The binder covered a largely nonpolar surface on the chemotaxis protein CheW from a Thermoplasmatota archaeon, spanning a helix near the C-terminus and the neighboring loops and strands. It was a 65-residue minibinder with three helices. All structures and binding effects here were computed, and none was measured.

Target sequence: MGKEEDKSSSDSLQIVVFRVGEDYLSCPIEQVREIIQLEGVTSVPSTPEKIRGIINRRGEIITVVDLPKILDLDIELNEKESQLMILFDESIGVMASEVTEIPTVSTDEIEPPSEVLESPISEKYLEGIVKHDDKLVLLTDLIAMVKNLSKEGLERAEEFSEEHSID

Starting binder: NKKEIIKKLLKLIQEFLDNDMSIEDFEKFLDEIAKILKEFGSDDEELQDVVFALILFAAEANRKQ

In step 1, the binder bearing A to G at position 53 and E to Q at position 60 outperformed the starting design in predicted binding. Both edits, in helix 3, were kept. Binder E60 had sat near the target's like-charged E90. Q60 hydrogen-bonded to it while preserving the bond to target S150, plausibly replacing repulsion with attraction. G53 only grazed the target helix, which may have let its neighbors settle closer.

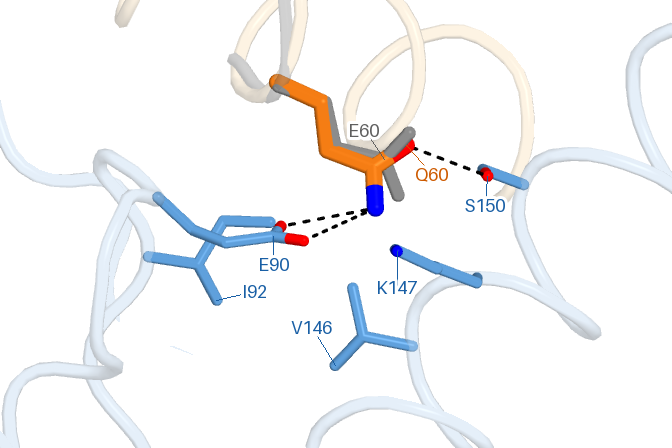
E to Q at position 60 near target E90, I92 and S150, with the old side chain gray, the new one orange and target residues blue. Each close-up shows one of several predicted models, with close polar atoms joined by dashes; the text goes by what most predictions agree on, which may be fewer bonds.

Step 2 built a variant from this new parent with E to D at position 46, I to S at 55, L to S at 56 and R to E at 63. It was predicted to be a far weaker binder, could not be placed reliably, and was dropped. The serines removed nonpolar side chains that had met target P48, I51, V146 and L149, while E63 would have faced acidic D89 and E90. Either could have hurt.

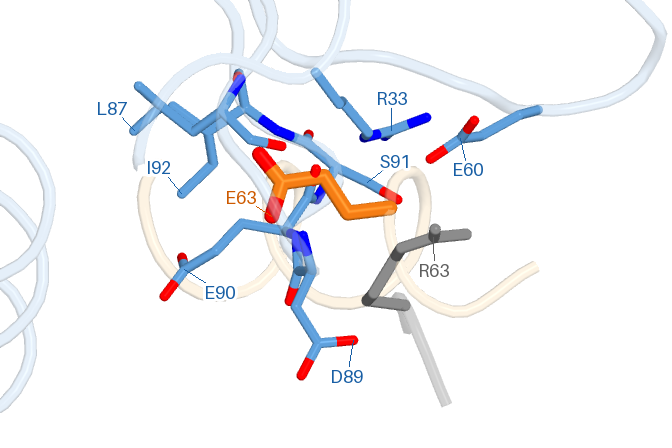
R to E at position 63, overlaid on the parent's pose near target E60, D89 and E90.

In step 3, predicted binding with I to V at position 6, E to K at 24 and R to A at 63 resembled the parent's, so the parent stayed. V6 still met target A157 and F160, and position 24 had no lasting contact. A63 gave up a salt bridge to target E60 but escaped the like charge of target R33, perhaps an even trade.

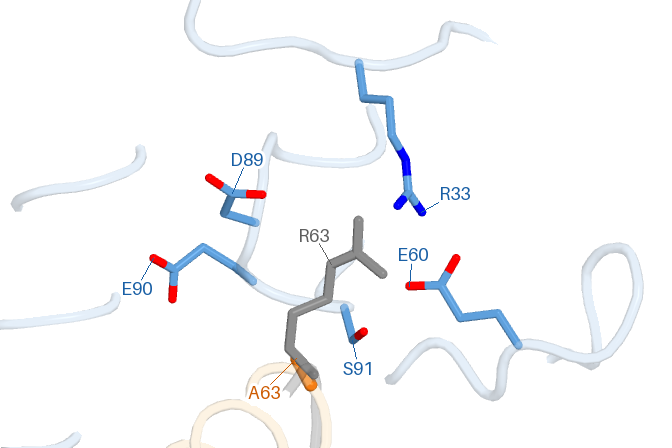
R to A at position 63 near target R33, E60 and E90.

Step 4 altered the binder by F to L at position 57. Its modelled grip tightened, and the edit was kept. Both side chains rested against target L154, so the contacts offered no clear cause. The smaller leucine may have seated helix 3 better, as binder D49 gained a salt bridge to target R156.

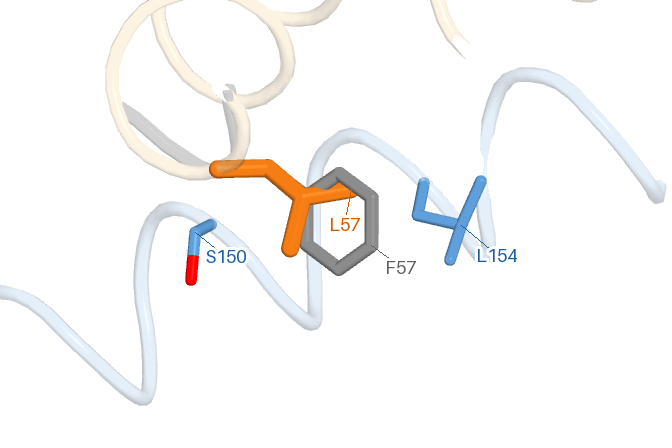
F to L at position 57 beside target S150 and L154.

In step 5, D to V at position 31 and E to Q at 46 left predicted affinity about the same and were not kept. Position 31 lost a faint touch on target V44, while Q46 leaned on target F160. Neither original acid had been contributing much contact.

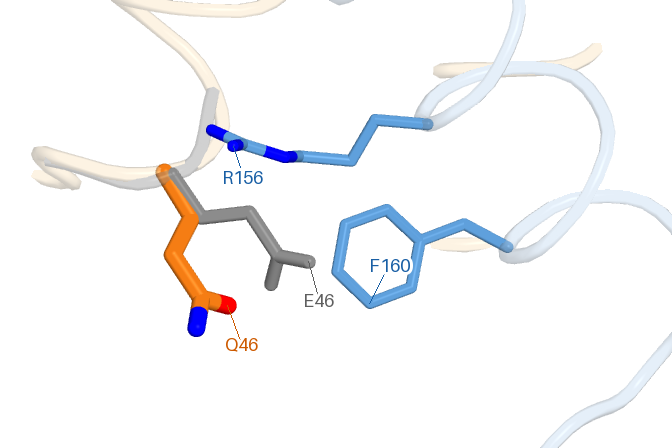
E to Q at position 46 beside target R156 and F160.

In step 6, the binder bearing I to N at position 23, L to F at 37 and E to D at 46 outperformed the parent in the predictions and replaced it. In helix 2, N23 added a hydrogen bond to the backbone of target G59, and F37 lay against the target's S46, T47 and P48 loop, which leucine had only brushed. D46 formed a salt bridge with target R156. Any of these could have helped.

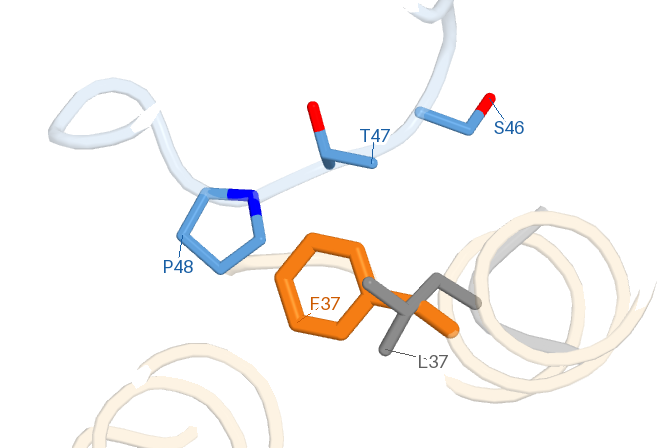
L to F at position 37 beside target S46, T47 and P48.

The step 7 variant carried F to H at position 26, L to F at 30, V to I at 51 and L to M at 56. It was predicted to bind far more weakly and was discarded. Most contacts survived, though M56 exchanged target L149 for V65. A polar histidine against target I61, or crowding by the larger residues, might have been responsible.

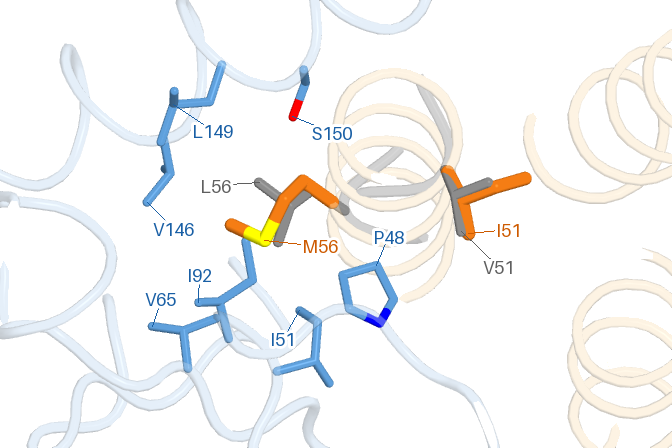
L to M at position 56 and V to I at 51 near target P48, V65 and L149.

In step 8, computed binding with L to A at position 54 and L to F at 56 trailed the parent's by far, and neither edit was kept. A54 hardly reached target L154, while F56 left target L149 and met K147. Lost nonpolar contact and an ill-fitting ring were both plausible causes.

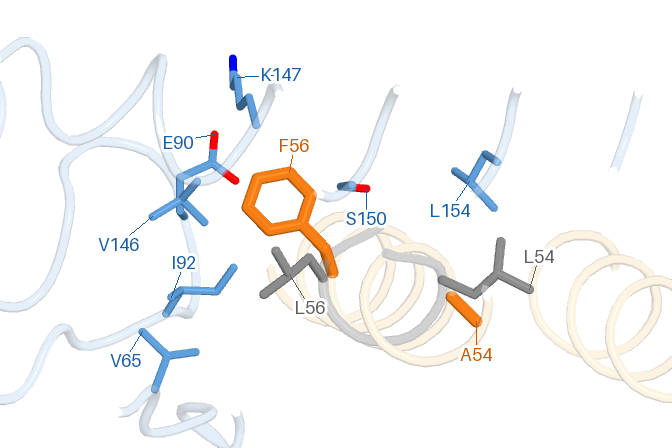
L to F at position 56 and L to A at 54 near target V146, K147 and L154.

Step 9 altered the binder by E to I at position 27, V to I at 50, N to K at 62 and R to A at 63. Its predicted grip tightened, making it the new parent. I27 gave target I61 a nonpolar partner where glutamate had only skimmed it, an appealing but unisolated explanation. I50 retained valine's contacts, K62 made no lasting ones, and A63 again shed both the salt bridge and the repulsion.

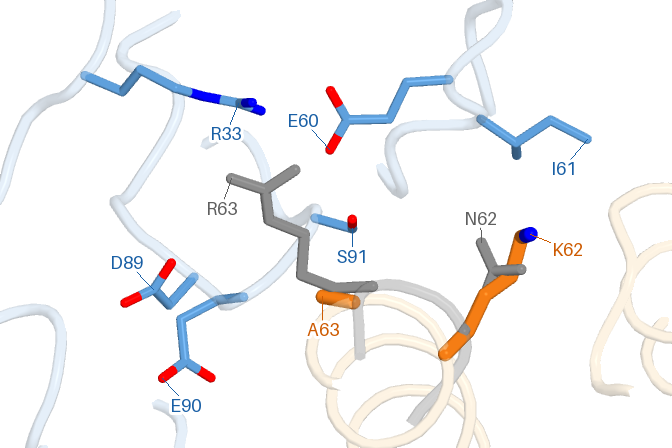
R to A at position 63 and N to K at 62 near target R33, E60 and S91.

In step 10, I to V at position 50, F to I at 52, G to F at 53 and L to A at 57 decreased predicted affinity and were dropped. I52 no longer reached target V65 and I70, and A57 lost touch with the target. F53 put a ring against target G153, possibly wedging the helices apart.

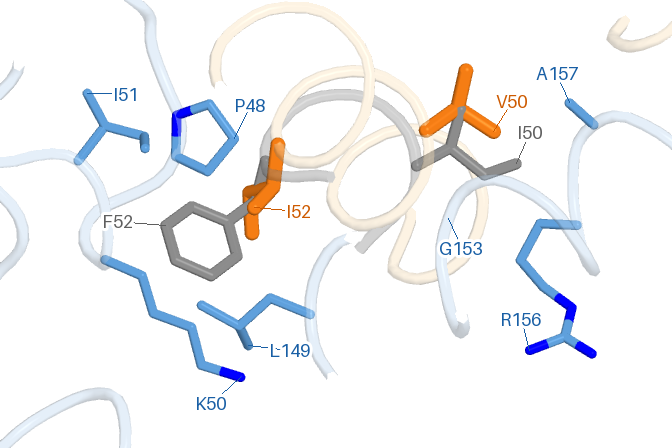
F to I at position 52 and I to V at 50 near target P48, I51 and A157.

In step 11, the binder bearing K to M at position 3 performed like the parent in the predictions and was not adopted. This helix 1 residue swapped target S161 for H164, apparently an inconsequential exchange at the rim.

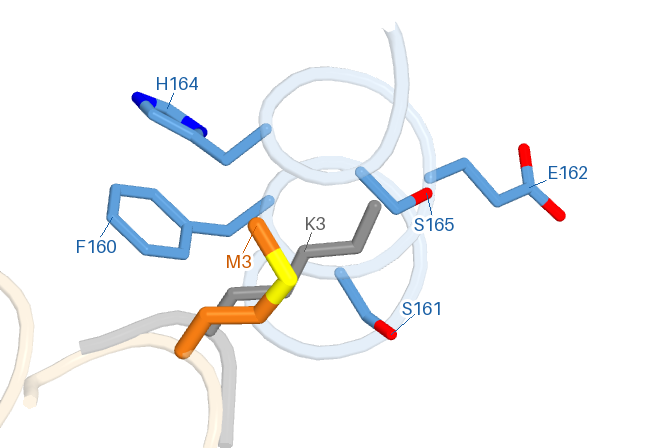
K to M at position 3 near target S161 and H164.

The step 12 variant had N to Q at position 23, L to Q at 30 and K to R at 38. Predicted to be a far weaker binder, it was set aside. The longer Q23 lost the bond to the target's G59 backbone, polar Q30 scarcely met target V44, and R38 left target S46. Together these probably loosened helix 2.

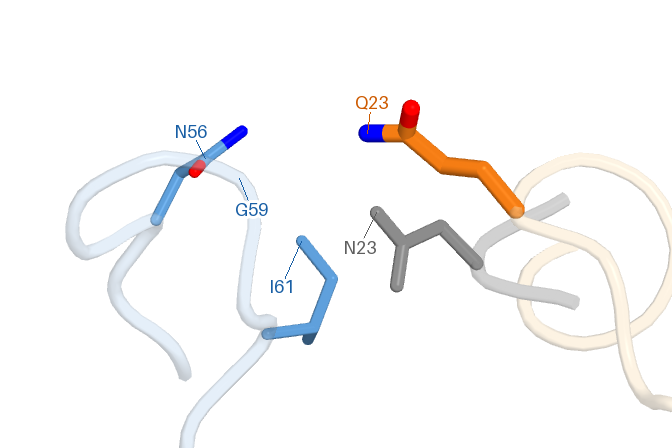
N to Q at position 23 near target G59 and I61.

In step 13, predicted binding with N to Q at position 23, A to Y at 59 and Q to F at 60 fell far behind the parent's, and the edits were dropped. The bond to target G59 vanished again, and F60 could not reproduce glutamine's hydrogen bonds to target E90, S150 and the V146 backbone. Y59 bonded to target T63, evidently without making up the difference.

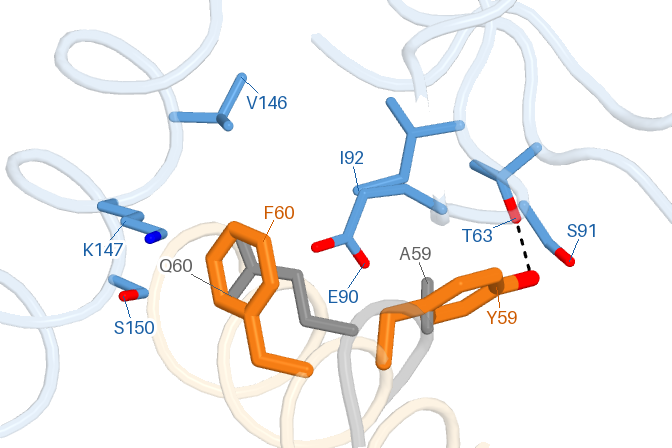
Q to F at position 60 and A to Y at 59 near target T63, E90 and S150.

Step 14 altered the binder by I to V at position 50 alone. Its modelled grip was essentially unchanged, and the parent stayed. Both residues met target R156 and A157, suggesting that other edits drove steps 9 and 10.

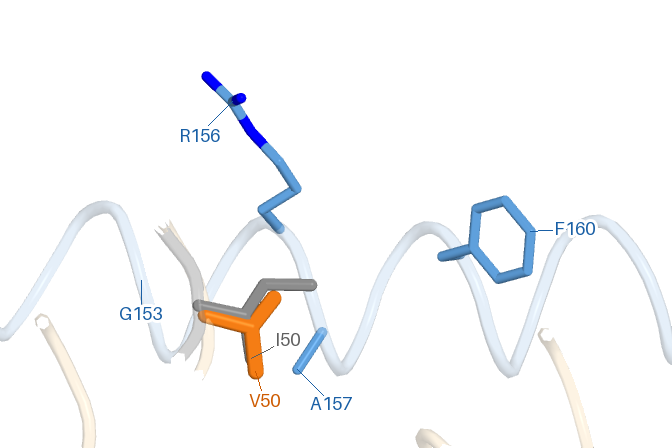
I to V at position 50 beside target R156 and A157.

In step 15, K to G at position 38 did not appreciably alter predicted affinity and was not kept. Most of the contact with target S46 disappeared, so it was probably dispensable, and an unlikely cause of the loss in step 12.

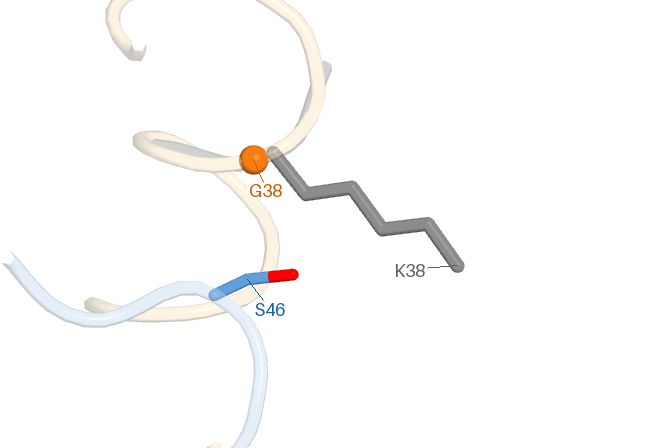
K to G at position 38 beside target S46.

In step 16, the binder bearing A to I at position 34 and F to M at 37 matched the parent in predicted binding and was not adopted. M37 lost target T47 and P48, while I34 moved from S46 to V44 and P45, perhaps compensating along the same loop.

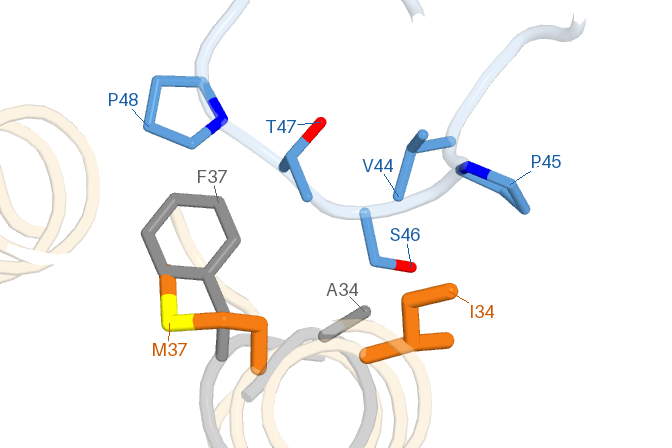
A to I at position 34 and F to M at 37 along target V44 to P48.

The step 17 variant carried I to L at position 6, L to Q at 10 and I to Y at 50. It was predicted to be the weaker binder and was dropped. L6 lost target A157, and polar Q10 only grazed it. Bulky Y50 shifted toward target G153 and L154, possibly displacing binder L54, which lost its contact with L154.

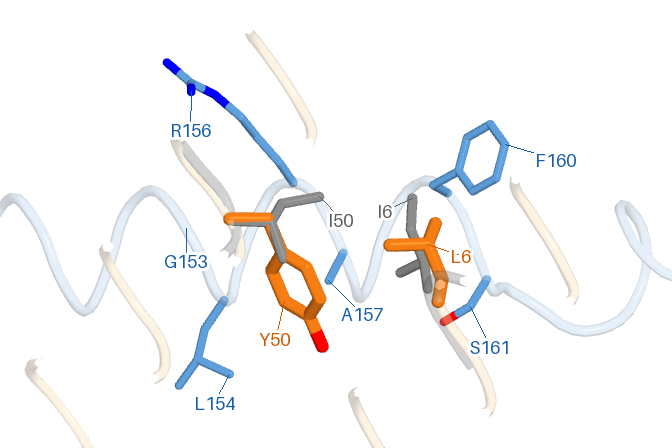
I to Y at position 50 and I to L at 6 near target L154, A157 and F160.

The best design overall came from step 9 and combined the edits of steps 1, 4, 6 and 9. It was predicted to bind far better than the start, with a confidently modelled interface.

Final binder: NKKEIIKKLLKLIQEFLDNDMSNEDFIKFLDEIAKIFKEFGSDDEDLQDIVFGLILLAAQAKAKQ

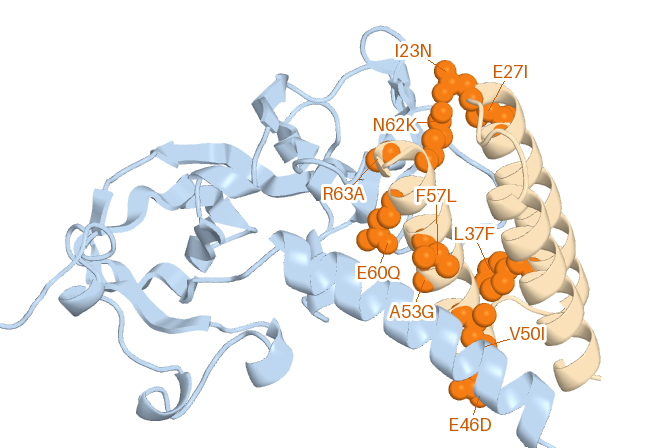
The final complex, with the target pale blue, the binder pale orange and side chains that differ from the start as orange spheres.

The predictions favored a nonpolar core on binder helix 3: F52 against target P48, I51, V65 and I70, I55 beside I51, L56 against I92, and leucines at 54 and 57 near L154. Position 53 was best left tiny, and 50 accepted valine or isoleucine. Elsewhere, they favored nonpolar binder residues at 26 and 27 over target I61, at 30, 34 and 37 along the V44 to P48 loop, and at 6 and 10 over A157.

The favored polar partners were binder Q60 for target E90 and S150, N23 for the G59 backbone, and aspartates at 46 and 49 for R156. Positions 3, 38 and 63 tolerated substitution. The predictions argued against an acid facing target E90, polar or shrunken replacements for the core's large nonpolar residues, and rings at 50, 53, 56 or 60. Most of these preferences were inferred from grouped edits, and only leucine over phenylalanine at 57 gave a predicted gain on its own.